Nanobody substitutions against a Thauera baseplate assembly protein

A methionine projects from a strand of the baseplate assembly protein from Thauera, and the starting nanobody gathers leucine, phenylalanine and tyrosine side chains around it. Nearby, the target presents a loop with exposed backbone and an aspartate, and a patch where glycines lie beside aromatic residues and a glutamate.

Target sequence: MSERYYGKYRGMVLNNIDPMQQGRLQVQVPDVAGLAPASWAMPCVPIAGLQNGMVALPVIGSGVWIEFEQGNPEFPIWVGCFWGSAAEIPALALATPPGLPAITFQTPLQNGLTISDLPGPTGGIMLKSATGATLIVNDTGIYIQNGKGASITLLGPSVTINNGALMVT

Starting nanobody sequence: EVQLVESGGGQVETGGSLRLSCQASGSLSGFKLVAWFRQRPGKEREFVATIRNRDGEKTYGSSVKGRFTISRDNAKSTVYLQMNSLKPEDTAVYYCYALSRRGFSWGQGTQVTVSS

Residues are numbered sequentially along each chain, with no antibody numbering scheme. Every structure here is predicted, and every binding outcome comes from scoring those models, with nothing measured. Each variant carries substitutions in the binder and is compared with the template, the best design up to that point.

With K32H, predicted binding is weaker. In the starting design, Lys32 of the binder's CDR1 rests against target Pro30 and forms a salt bridge with target Asp31. The histidine variant cannot be placed reliably on the target. Histidine is shorter and mostly neutral, so loss of the charge pair is a likely cause.

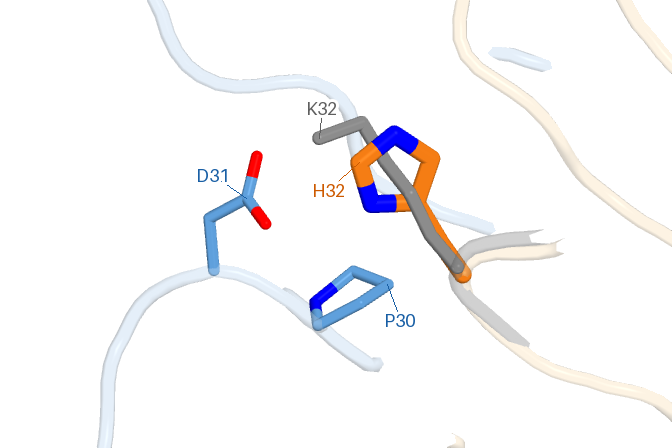
K32H is shown beside target Pro30 and Asp31, with the old side chain gray, the new one orange and target residues blue. Dashes in these pictures mark polar contacts in a single prediction; only those that persist from model to model count as bonds in the text.

A35V makes predicted affinity fall sharply. Binder Ala35 only grazes target Met12, and with valine the prediction settles on no dependable binding mode. A light contact need not mean spare room: the branched side chain may crowd the methionine or disturb the nanobody's own packing.

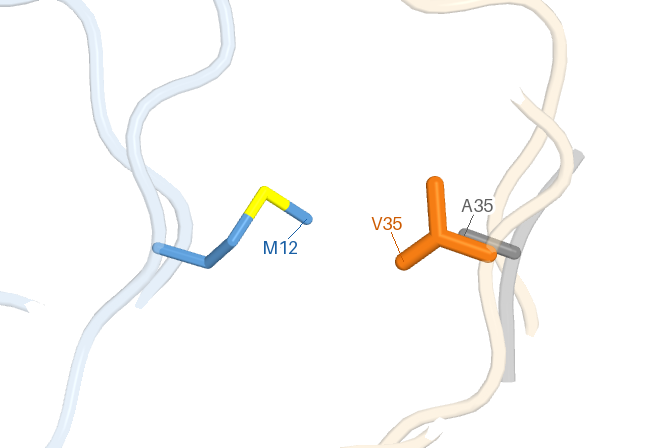
A35V is shown with target Met12.

The modelled interface deteriorates severely with Y97F. Tyr97 in the binder's CDR3 lies against target Met12 and Gly61 and hydrogen bonds to the backbone of that glycine. Phenylalanine keeps the ring, yet the variant's position on the target becomes uncertain. Since only the hydroxyl is removed, its hydrogen bond probably helps hold the ring in place.

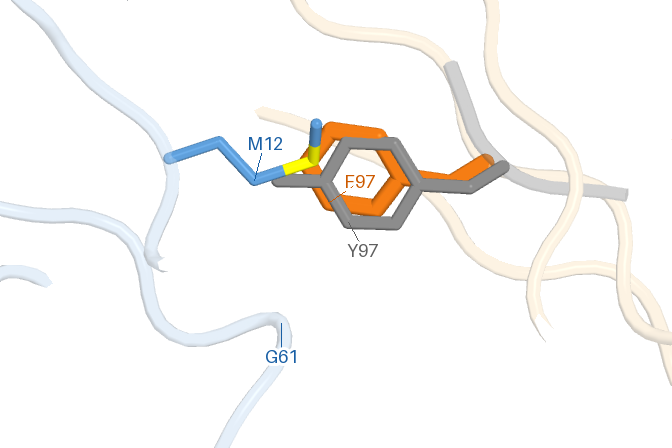
Y97F is shown with target Met12 and Gly61.

L33F is far inferior by the score. Binder Leu33 fits among target Met12, Gln28 and Pro30, whereas the phenylalanine variant yields no trustworthy arrangement. Both residues are hydrophobic, which suggests that this space is selective about shape and accommodates a broad, rigid ring poorly.

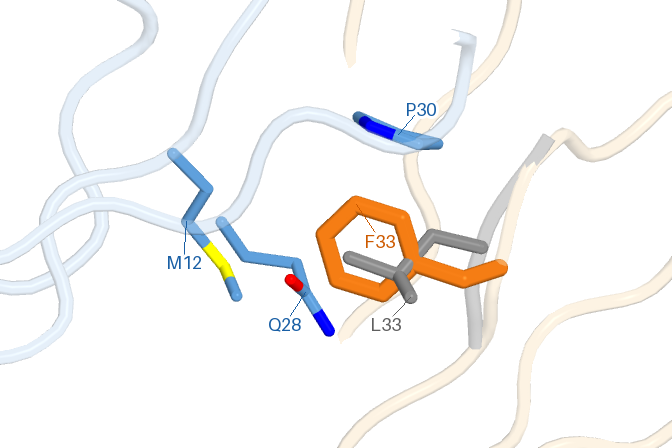
L33F is shown among target Met12, Gln28 and Pro30.

Predicted affinity rises with L99M. Leu99 in the binder's CDR3 contacts target Pro30 and Phe82, while the new methionine lies against target Met12. Elsewhere, hydrogen bonds appear from binder Arg52 to target Gln28 and from binder Trp106 to target Glu88. The flexible, unbranched side chain may let the surfaces settle together more closely. This variant becomes the template.

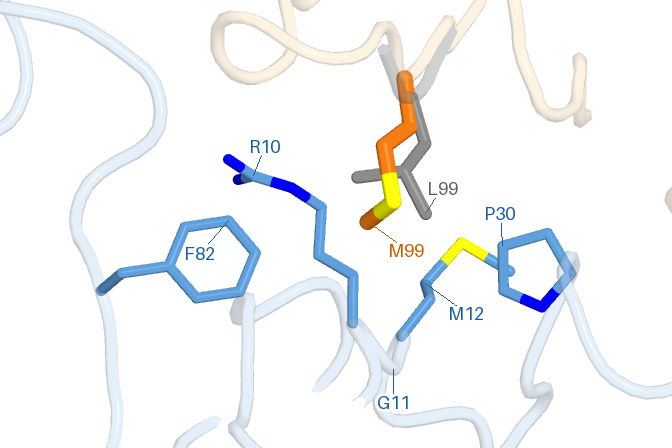
L99M is shown with target Arg10, Gly11, Met12, Pro30 and Phe82.

For T50F+R54W, predicted binding is much weaker. In the template's CDR2, Thr50 lightly brushes target Met12 and Gln28. Binder Arg54 lies along target Asp31 and Ala33 and hydrogen bonds to the aspartate's backbone. With both aromatic residues present, the complex is too uncertain for contacts to be read. Either ring could be too bulky, and their effects cannot be separated.

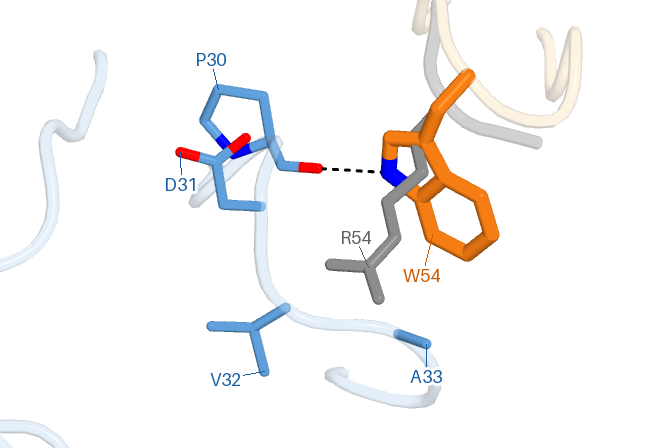
R54W is shown with target Pro30, Asp31, Val32 and Ala33.

R52D decreases predicted affinity. Binder Arg52 hydrogen bonds to target Gln28 and leans on target Pro30, but aspartate scarcely reaches either. The shorter side chain is a plausible cause, and it also brings negative charge toward a loop that already carries target Asp31.

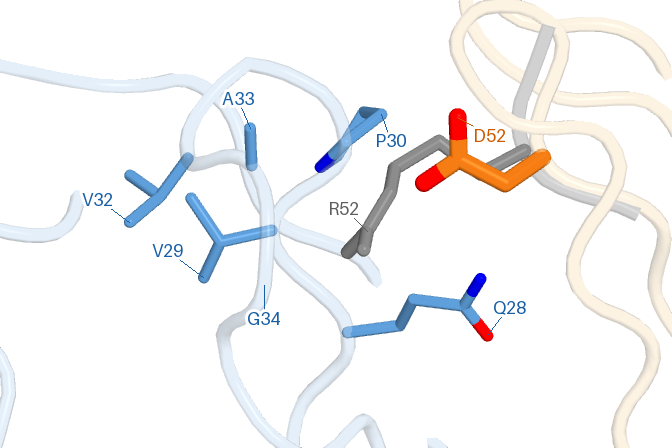
R52D is shown with target Gln28, Val29, Pro30, Val32, Ala33 and Gly34.

With R54K+F104Y, the modelled interface improves. Binder Lys54 keeps the contacts that arginine makes with target Asp31 and Ala33, including the backbone hydrogen bond. Binder Tyr104 covers the same target patch as phenylalanine, formed by Ser62, Gly63, Phe82, Trp83, Gly84 and Glu88, and keeps the backbone-to-backbone bond with Gly84. It adds hydrogen bonds to target Glu88 and to the backbone of target Gly63 and Phe82, while binder Tyr97 gains packing against target Gly61. A hydroxyl meeting polar groups around the ring is an appealing explanation, but neither substitution is tested alone. Both pass into the template.

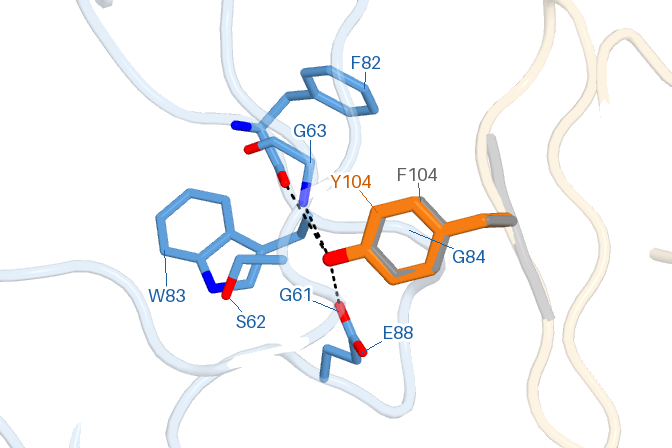
F104Y is shown with target Gly61 to Gly63, Phe82 to Gly84, and Glu88.

K54H is inferior by the score. Where binder Lys54 touches target Asp31 and Ala33 and bonds to the aspartate's backbone, histidine retains only the alanine contact. Losing touch with the aspartate altogether may account for the decline.

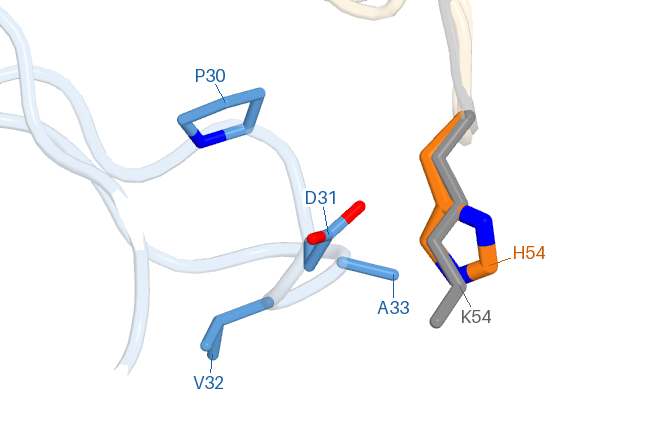
K54H is shown with target Pro30, Asp31, Val32 and Ala33.

K54L leaves predicted affinity about level. Leucine gives up the lysine's backbone hydrogen bond but lies along target Asp31, Val32 and Ala33. Binder Leu33 also loses its contact with target Pro30, and binder Trp106 its bond to target Glu88. Close packing along this loop seems able to stand in for the hydrogen bond. The template keeps Lys54.

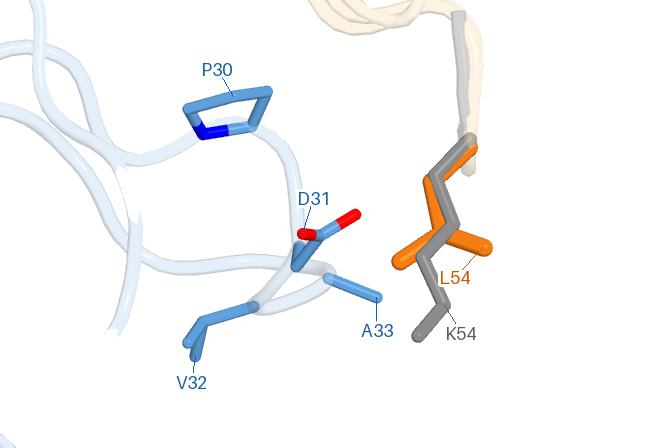
K54L is shown with target Pro30, Asp31, Val32 and Ala33.

Predicted binding is stronger with F31L. Neither side chain at this CDR1 position makes lasting contact with the target. Elsewhere, binder Thr50 comes to rest against target Met12, and binder Trp106 loses its hydrogen bond to target Glu88. These contacts do not clearly explain the gain, which may arise indirectly through the shape of CDR1. Leu31 is carried forward.

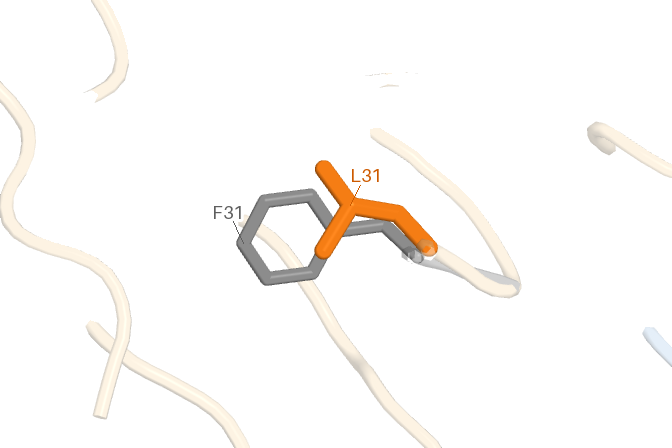
F31L is shown with no target residue near enough to draw.

Predicted affinity falls steeply with E57I+Y104R. Binder Glu57 only skims target Gly34 and Leu35, and isoleucine makes no consistent contact. Binder Arg104 forms a salt bridge with target Glu88, bonds to the backbone of target Gly61 and still touches target Ser62 and Gly84. However, it gives up the tyrosine's contacts with target Gly63, Phe82 and Trp83 and the backbone bond with Gly84. Packing shifts elsewhere too, with binder Thr50 leaving target Met12. A charge pair may be poor compensation for a well-seated ring, although E57I could share the responsibility.

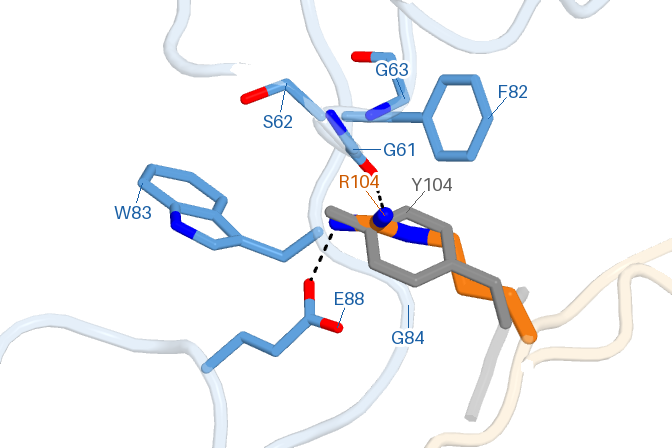
Y104R is shown with target Gly61 to Gly63, Phe82 to Gly84, and Glu88.

Y97K+G103R is greatly inferior by the score. Like tyrosine, binder Lys97 contacts target Met12 and bonds to the backbone of target Gly61. It adds a salt bridge to target Glu88 but no longer lies against the glycine. Binder position 103 stays marginal, near target Arg10 and Gly84 as glycine and near target Gly84 and Ser85 as arginine. Among other shifts, binder Arg52 trades its bond with target Gln28 for one to the backbone of target Pro30. Position 97 may need the ring as well as the hydrogen bond, or replacing the binder's glycine may strain CDR3.

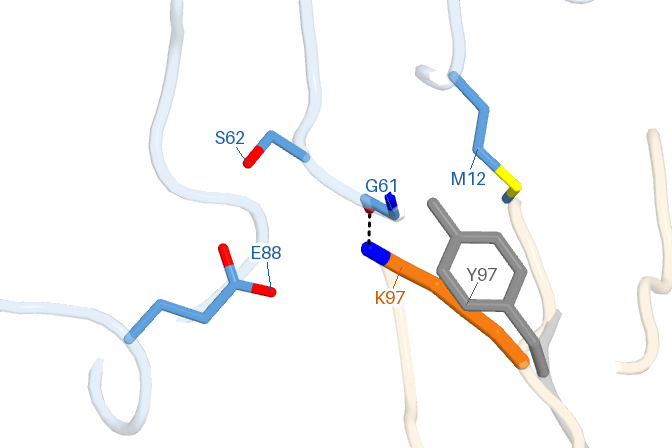
Y97K is shown with target Met12, Gly61, Ser62 and Glu88.

With G30N+R102Y, predicted binding is essentially unchanged. Binder position 30 has no persistent target contact in either form, and both arginine and tyrosine at position 102 merely brush target Arg10 and Gly84. Binder Trp106 regains its bond to target Glu88 without evident benefit. Neither substitution is kept.

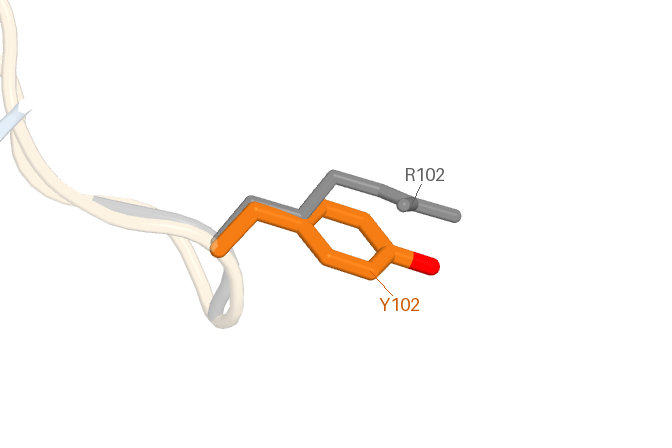
R102Y is shown with no target residue close enough to include.

The modelled interface deteriorates with T50L. Binder Thr50 sits against target Met12, whereas leucine meets target Gln28 instead. Binder Ala35 also loses contact with that methionine, and binder Arg52 and Asp55 lose their bonds to the backbone of target Leu35 and Gly34, respectively. The larger side chain may push CDR2 out of position along the target loop.

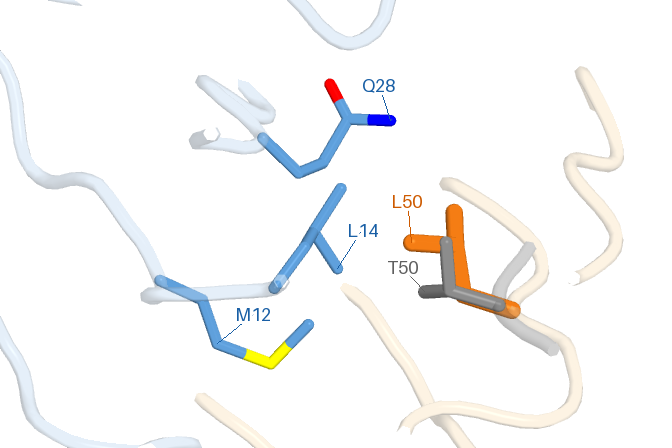
T50L is shown with target Met12, Leu14 and Gln28.

L33M gives weaker predicted binding. Methionine reaches the same target residues as leucine, namely Met12, Gln28 and Pro30. Around it, however, binder Ala35 and Thr50 lose their packing with target Met12, and binder Tyr97 loses its bond to the backbone of target Gly61. Leucine's compact, branched shape probably helps these neighbours sit closely on the target.

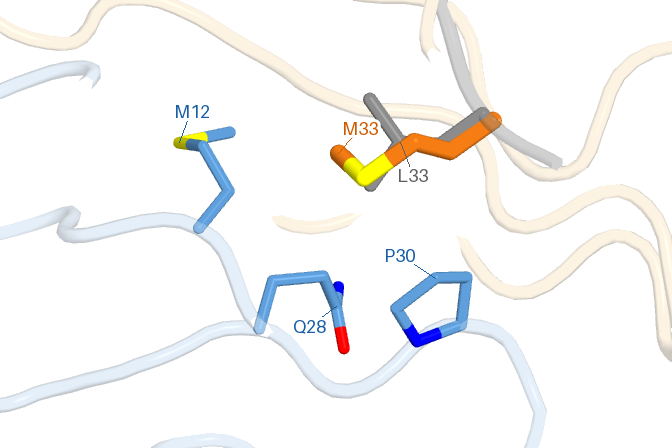
L33M is shown among target Met12, Gln28 and Pro30.

E57Q is roughly even with the template by the score. Binder Glu57 skims target Gly34 and Leu35, and glutamine extends that light contact to target Ala36. Binder Arg52 gains bonds to the backbone of target Val29 and Val32, to no net effect. The charge at this peripheral position appears to matter little, and the template keeps glutamate.

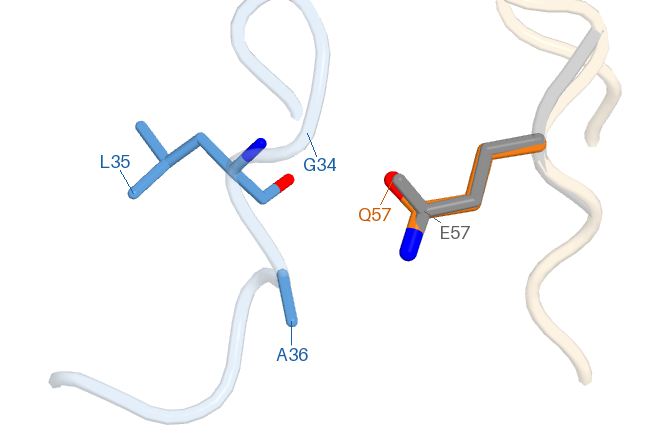
E57Q is shown with target Gly34, Leu35 and Ala36.

The best design overall carries F31L+R54K+L99M+F104Y. Its predicted binding is far stronger than that of the starting nanobody, and its interface is modelled with confidence.

Final nanobody sequence: EVQLVESGGGQVETGGSLRLSCQASGSLSGLKLVAWFRQRPGKEREFVATIRNKDGEKTYGSSVKGRFTISRDNAKSTVYLQMNSLKPEDTAVYYCYAMSRRGYSWGQGTQVTVSS

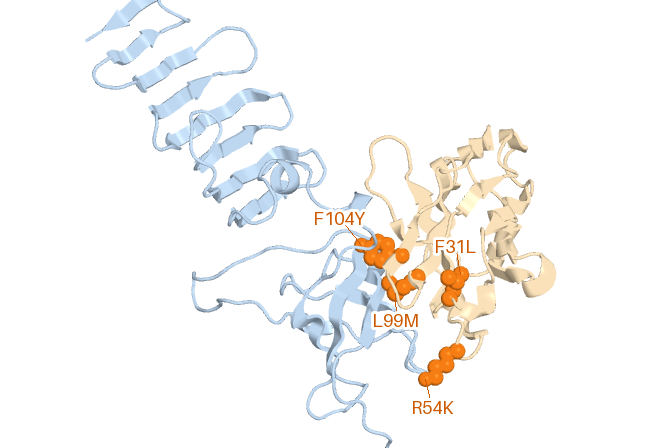
The whole final complex is shown with the target pale blue, the binder pale orange and the side chains that differ from the start as orange spheres.

The predictions favor a closely fitted, largely hydrophobic surround for target Met12, made of binder Leu33, Ala35, Phe37, Thr50, Tyr97 and Met99. Within it they prefer leucine at 33, small side chains at 35 and 50, tyrosine with its hydroxyl at 97, and flexible methionine at 99. Over the target patch around Gly63, Phe82 and Glu88, they favor an aromatic ring able to hydrogen bond, as in binder Tyr104, though that evidence comes from paired substitutions.

Along the target stretch from Gln28 to Leu35, the models favor long, positive side chains at binder positions 32 and 52. At binder position 54, either lysine or leucine keeps contact with target Asp31 and serves about equally. Leucine is preferred to phenylalanine at binder position 31 despite making no steady contact, while E57Q and G30N+R102Y are tolerated. The changes to avoid are added bulk around target Met12, shorter side chains that abandon the target loop, and probably the exchange of either interface tyrosine for a salt bridge to target Glu88.